The target was 8-oxo-dGTP diphosphatase from Bacillota.

Target sequence: MIKVIRRITDADIDGGTSEYVEAVSRYGSRGILVDDELNVAMMHVGRKDLYKLPGGGVDPGEDPQAAFLREIKEETGYEAEIIQAIGYIEEHKARNAFMQYSYCYIARALRQSGATQLTASEQRLGLVIQWMTLELAVTAMDHSIENCADYSTLFMLVRDRTILQHAHAISLFESLR

Starting binder sequence: MSDEEEVAEQVEEMFAGGPREEAAEAFLAFLERVLETERLPNEFVDQLERAIDQLLARGRLPDLLVNEIHAALDKLRA

Backbone model:
Amino acid sequence: MIKVIRRITDADIDGGTSEYVEAVSRYGSRGILVDDELNVAMMHVGRKDLYKLPGGGVDPGEDPQAAFLREIKEETGYEAEIIQAIGYIEEHKARNAFMQYSYCYIARALRQSGATQLTASEQRLGLVIQWMTLELAVTAMDHSIENCADYSTLFMLVRDRTILQHAHAISLFESLR
Amino acid sequence: MSDEEEVAEQVEEMFAGGPREEAAEAFLAFLERVLETERLPNEFVDQLERAIDQLLARGRLPDLLVNEIHAALDKLRA
């Protein structure tokens, strides 16, 4: 049974009210890509000097697990397999009347099968993979949040920090050994 | 022609070929240029956000670009 990890609202971002947006504006699929040494893949956004998890939007009719594997391949060049669904996150951007529903997964990296296929905007923003321990990944998210003033970006950062902490709290990495 | 009418015409022209990432990048660039000179009424910014909902829903549009577009629209508010 798929379970909500968190519903993020303005209260979490700038101290505003916990206002929900009723309709889903965009579906996403994202999560933790782990290697054989149990390091996690973080995406550094060079132009903004912040970190995010791999992942992106889900097209109409696209399976969310397939979308995450597609995003992994496009952003990192790795083939991967889904290990577990770990829940979903809602981002309620009341200012924009916009709600993103993100399916969240853990995937295991298999082999790196090719070059990345970054979009023009991802290339412009300097998106690059960095492997790090889970603890360092959480620290990187904390620093990214502390140094960010942008409302929309803060939703993304809080989302990804939450996903990392959720995976840690349920001890999933120990079961992958 | 009002500032709102000028923006609406330019947005319409950008999406004449359909909602593509290239159109989304052009839209962002246009918003950033408008930001240099003016702000827009909240109701019109709300209308722009509604007009691009289908674009922002596309899985091929990266989250980072969605965030940049929202940031630009937020800054345009009077």

All structures and binding effects were model predictions, and experiments might show otherwise.

## Step 1: P62G/L65D/A71E

In the starting binder, the first parent sequence, loop residue P62 rested against target T119 and E122. In helix 4, L65 contacted target S121, and A71 grazed D150 and S152. What P62G/L65D/A71E did to predicted binding was reduce it greatly, and it was discarded.

G62 kept only faint contact, and D65 hydrogen-bonded to target S121. E71 paired with target K48 but also approached D150. Charge repulsion and a more flexible loop may have outweighed the new bonds.

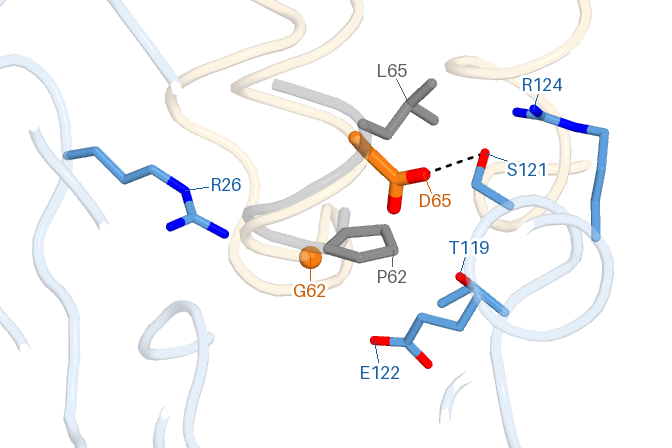
P62G and L65D near target T119, S121 and E122, with old side chains gray, new ones orange and target residues blue. Only one of the repeated predictions is pictured each time, with dashes for its possible hydrogen bonds; the discussion ignores those that don't recur across predictions.

## Step 2: E21D/L28N/L56M/G59Q

In helix 2, E21 hydrogen-bonded to target T119 and S121, and L28 grazed R124. L56, in helix 3, contacted target R26 and F98, and the G59 backbone bonded to target D59. Next to the parent sequence, this variant was predicted to bind far worse and was dropped.

D21 had no stable contact, possibly because aspartate was too short, and the backbone bonds from binder positions 56, 58 and 59 disappeared.

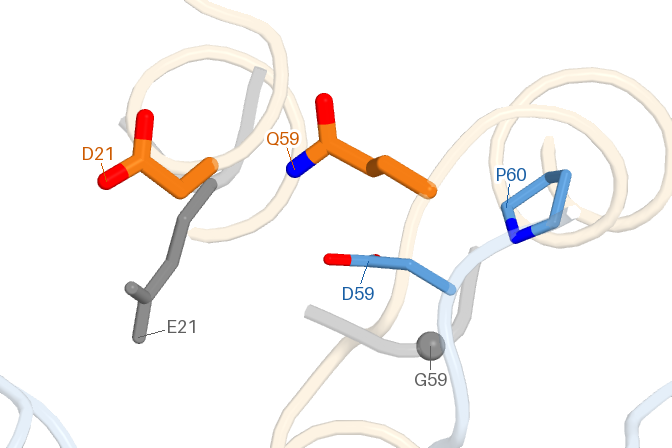
G59Q and E21D with target D59 and P60, the old binder overlaid on the new pose.

## Step 3: L56F/D74I/R77E

L56 lay against target F98. D74, in helix 4, formed a salt bridge with target R95 and a hydrogen bond with N96, while binder R77 brushed R95. Following L56F/D74I/R77E, the target was predicted to be bound far more weakly than by the parent sequence, which was retained.

F56 still met target F98 but lost the backbone bond to R26. I74 lay against target R95, N96 and Y151 without polar bonds, probably a poor exchange on so polar a surface.

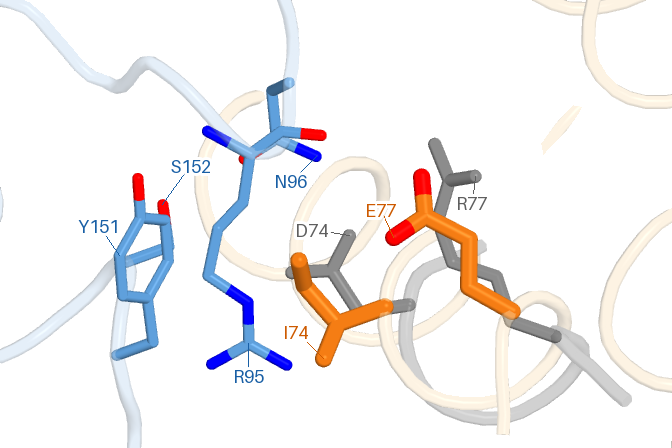
D74I and R77E beside target R95, N96 and Y151.

## Step 4: L64A/H70F/D74Q

In helix 4, L64 nestled among target V45, K52, L125 and M156. H70 hydrogen-bonded to target K93 and touched N96 and F98, while D74 engaged target R95 and N96. Predicted binding for L64A/H70F/D74Q was essentially unchanged, and the parent sequence stayed.

The binder shifted, placing A64 against target V45, F70 against S152 and Q74 against D150. A new salt bridge from binder E49 to target R95 may have helped offset the lost packing.

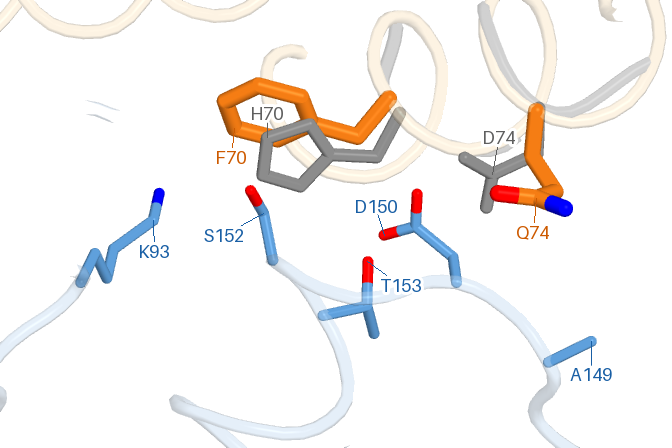
H70F and D74Q near target K93, D150 and S152, the old binder overlaid on the new pose.

## Step 5: E21L/E25L/R60A/H70T

E21 and E25 both hydrogen-bonded to target S121, and E25 also paired with target R124. Loop residue R60 paired with target D59, and H70 bonded to target K93. With E21L/E25L/R60A/H70T, predicted binding deteriorated sharply versus the parent sequence, and the changes were rejected.

The variant could not be placed reliably on the target. Removing several polar anchors at once was a plausible cause.

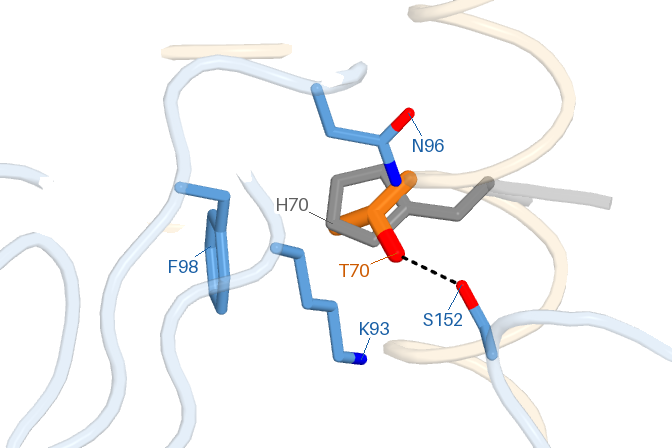
H70T with target K93, N96 and F98.

## Step 6: L56S/P62D/H70R

L56 and H70 both touched target F98, and P62 contacted target T119 and E122. When the binder underwent L56S/P62D/H70R, its complex was predicted to form less readily, so the parent sequence was kept.

R70 hydrogen-bonded to target N96 and S152, but neither it nor S56 retained the F98 contact. D62 bonded to target T119 while placing its negative charge beside E122, a likely penalty.

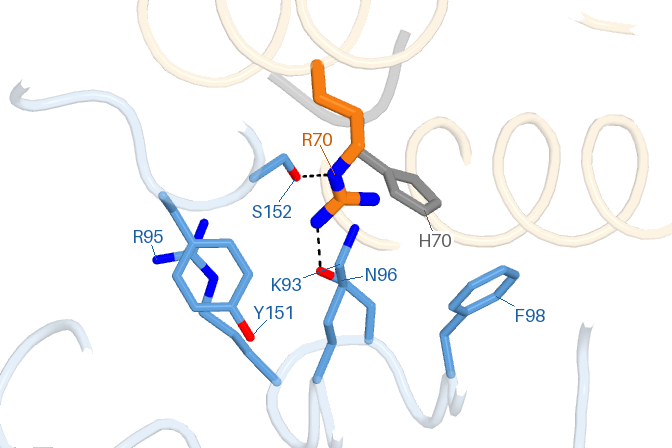
H70R among target K93, N96, F98 and S152.

## Step 7: E25D/R50M/R60M/D74L

E25, R60 and D74 formed salt bridges with target R124, D59 and R95, respectively, while R50 in helix 3 had no stable contact. The predicted effect of E25D/R50M/R60M/D74L was to reduce binding, and it was not adopted.

In a shifted pose, D25 kept its salt bridge and M50 reached target N96, but M60 and L74 made little or no contact. Losing those two charged side chains may have contributed.

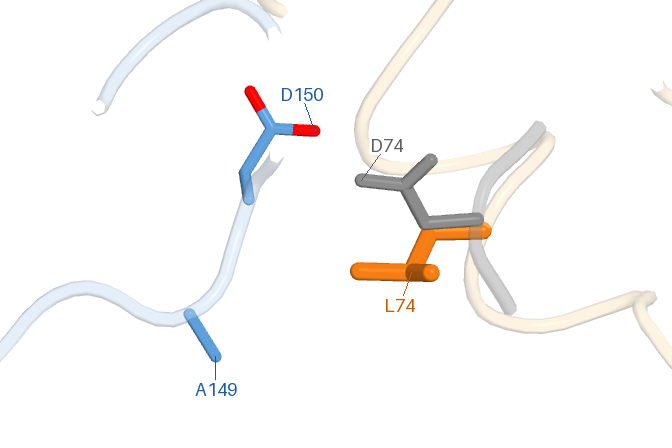
D74L near target A149 and D150, the old binder overlaid on the new pose.

## Step 8: E49F/L56I/A71S

In helix 3, E49 hydrogen-bonded to target N96, and L56 contacted target R26 and F98. A71 lightly touched target D150 and S152. Next to the parent sequence, E49F/L56I/A71S was predicted to bind better, and it became the new parent sequence.

F49 lay against target N96 and I56 against R26, while S71 hydrogen-bonded to D150. Binder D63 also gained a salt bridge with target K52. A small hydroxyl plausibly suited D150 better than the glutamate of step 1, although no single change could be credited.

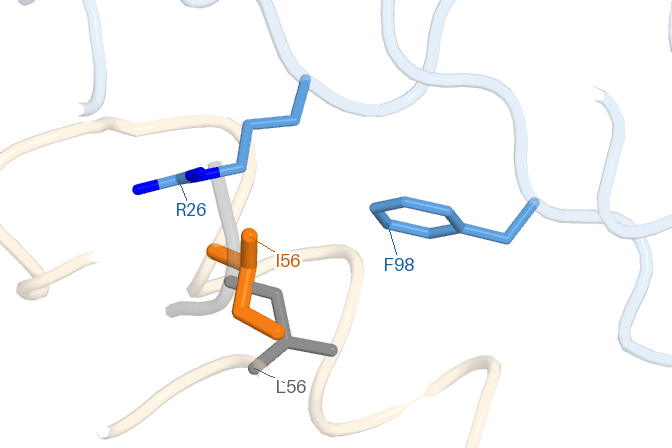
L56I beside target R26 and F98.

## Step 9: D53N/A57G/D74N

In helix 3, D53 contacted target F98 and A57 grazed target S25. D74 now bonded to target N96 and S152, close to the like-charged D150. Following D53N/A57G/D74N, the target was predicted to be bound about as well as by the parent sequence, which remained in place.

N53 added hydrogen bonds to the backbone of target N96 and A97. N74 avoided the repulsion but kept only the N96 bond, so gains and losses may have cancelled.

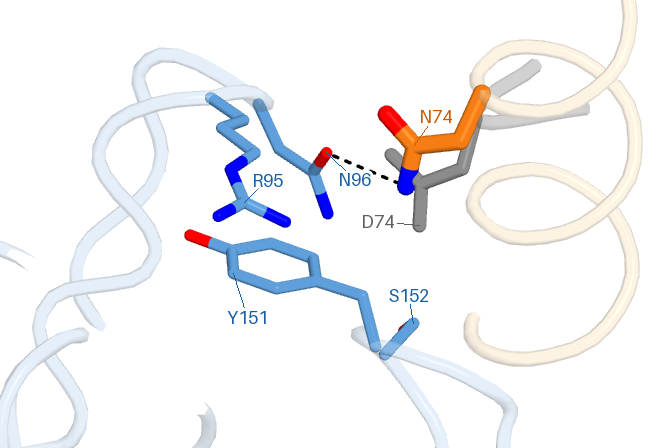
D74N near target R95, N96 and S152.

## Step 10: F49Y/D53P/L61I

F49 and D53 rested on target N96 and F98, respectively, and the backbone of loop residue L61 bonded to target R26. The prediction for F49Y/D53P/L61I was weakened binding, and it was set aside.

I61 kept its bond and P53 touched target N96 and F98, but Y49 made only faint contact and I56 no longer lay against target R26. Proline, lacking a backbone amide hydrogen, may have disturbed helix 3.

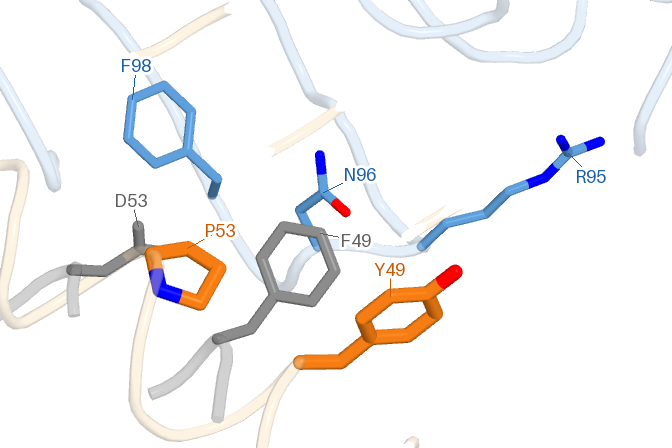
F49Y and D53P with target R95, N96 and F98.

## Step 11: D53N/L55Q/A57G/D74N

This step combined the changes of step 9 with L55Q. D53, A57 and D74 had the contacts described there, and L55, in helix 3, had no stable target contact. Predicted binding improved over the parent sequence, and all four changes were carried forward.

N53 again bonded to the backbone of target N96 and A97, and N74 to N96. Elsewhere, I56 gained contact with target F98, and N67 bonded to target S152. Comparison with step 9 isolated L55Q as the difference in this background. Because Q55 also lacked stable target contact, it probably acted indirectly, perhaps by adjusting how the helices sat.

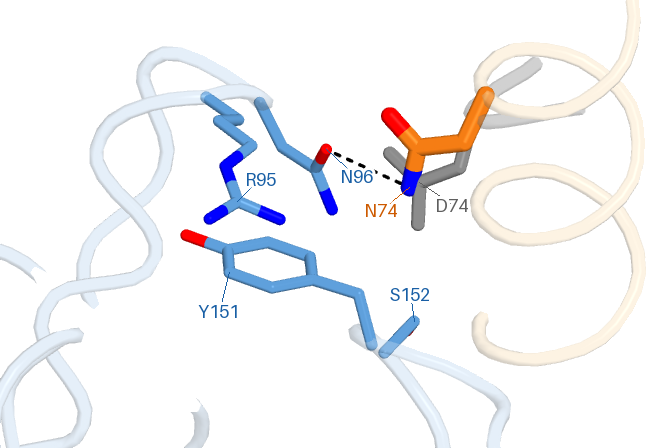
D74N with target R95, N96, Y151 and S152.

## Step 12: F49Y/P62D/N74I

F49 and N74 both engaged target N96, and P62 rested on target T119. With F49Y/P62D/N74I, the complex was predicted to form less readily, and the parent sequence was retained.

Y49 kept its contact. D62 bonded to target T119 and S121 but again sat beside E122, while I74 traded a hydrogen bond for packing. The likely costs echoed steps 6 and 3.

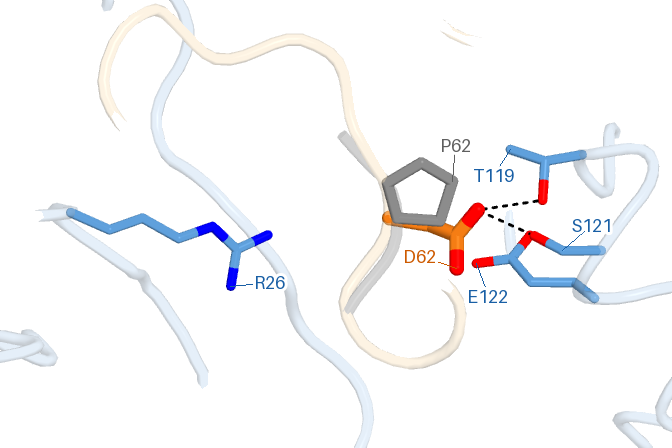
P62D near target T119, S121 and E122.

## Step 13: F49E/N53D/L64A/N74Q

F49, N53 and N74 all contacted target N96, while L64 sat among target V45, K52, L125 and M156. What F49E/N53D/L64A/N74Q did to predicted binding was reduce it greatly, and it was discarded.

E49 hydrogen-bonded to target N96, but D53 lost the backbone bonds, presumably for lack of a side-chain donor. Q74 made only faint contact, and A64 touched just target L125. Since alanine 64 and glutamine 74 had been tolerated in step 4, any cost from them apparently depended on context.

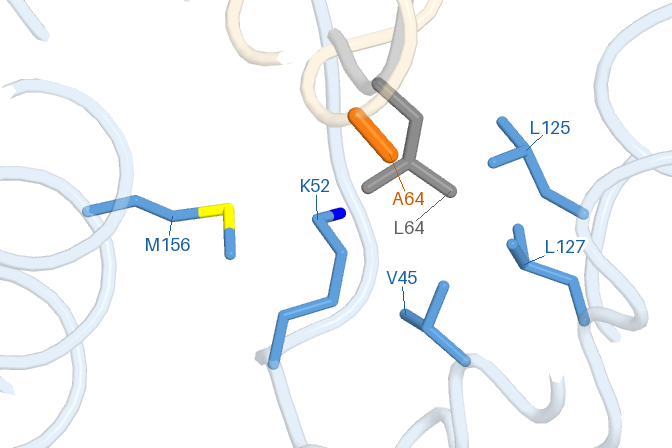
L64A among target V45, K52, L125 and M156.

## Step 14: D3S/F30M/E38G

Binder residues D3 in helix 1, F30 in helix 2 and E38 in a loop had no stable target contacts. Next to the parent sequence, D3S/F30M/E38G was predicted to bind about equally well and was not adopted.

The replacements made no stable contacts either, which probably explained the neutral result.

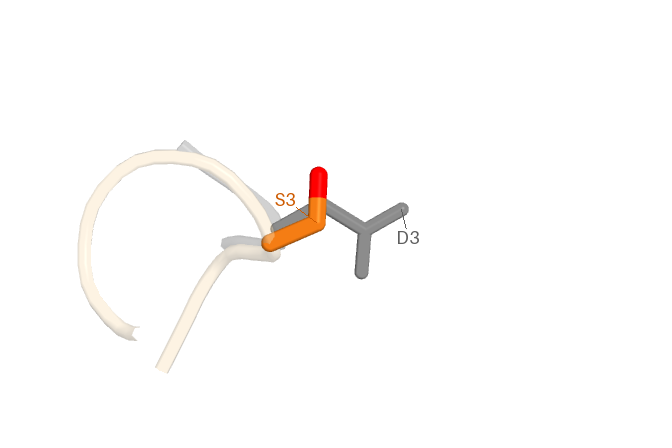
D3S, with no target residue near enough to be drawn.

## Step 15: E21Q/E25K/I56M/L64R

E21 contacted target T119 and A120, and E25 paired with target R124. I56 lay against target R26 and F98, and L64 occupied its largely hydrophobic site. Following E21Q/E25K/I56M/L64R, the target was predicted to be bound far more weakly than by the parent sequence, which was kept.

No reliable binding arrangement emerged. K25 may have repelled target R124, and R64 would have brought bulk and positive charge beside target K52.

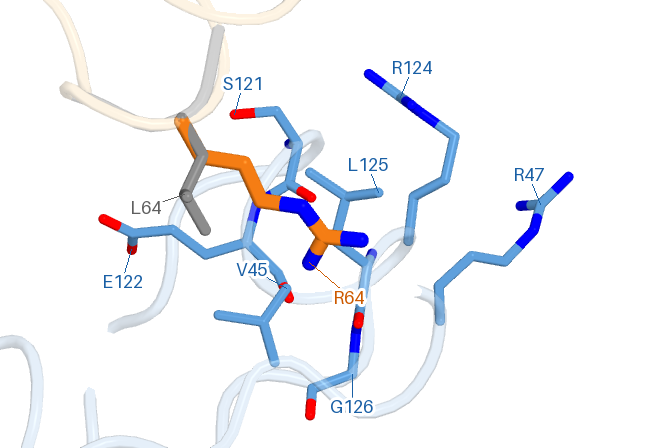
L64R near target V45, R47 and L125, the variant overlaid on the earlier design's pose.

## Final design and target preferences

The best design came from step 11 and carried E49F/D53N/L55Q/L56I/A57G/A71S/D74N. It was predicted to bind far better than the starting binder, with a confidently modelled interface.

Final sequence: MSDEEEVAEQVEEMFAGGPREEAAEAFLAFLERVLETERLPNEFVDQLFRAINQQIGRGRLPDLLVNEIHSALNKLRA

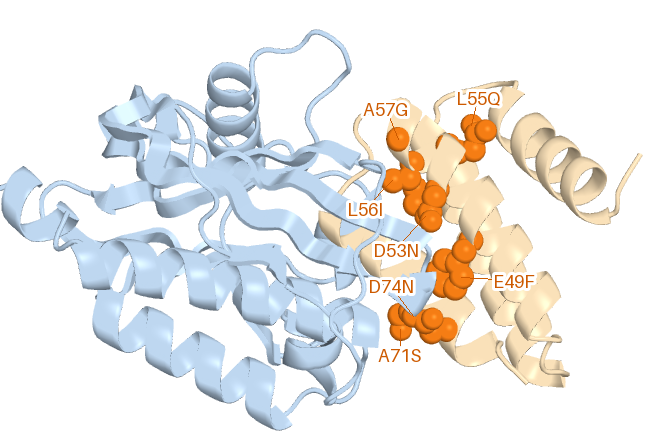
The final complex, with the target pale blue, the binder pale orange and side chains differing from the start as orange spheres.

The predictions favored an acidic anchor beside a hydrophobic one in helix 4. Binder D63, never varied, paired with target R26, R30, K52 and R159, while L64 lay among target V45, L125 and M156. Binder glutamates 21, 25 and 68 engaged the target's T119–L125 segment, and R60 paired with target D59.

Along target K93–F98, the favored binder offered nonpolar packing from F49 and I56 and hydrogen bonds from N53, H70 and N74. Neutral polar N67 and S71 served target D150–T153, and Q55 appeared to help indirectly.

The predictions disfavored variants that replaced binder E21, E25, R60 or P62, put acids beside target E122 or D150, or carried tyrosine at binder position 49, proline at 53, arginine at 64 or an aliphatic residue at 74. Each of these changes came with others, so their individual costs remained inferences.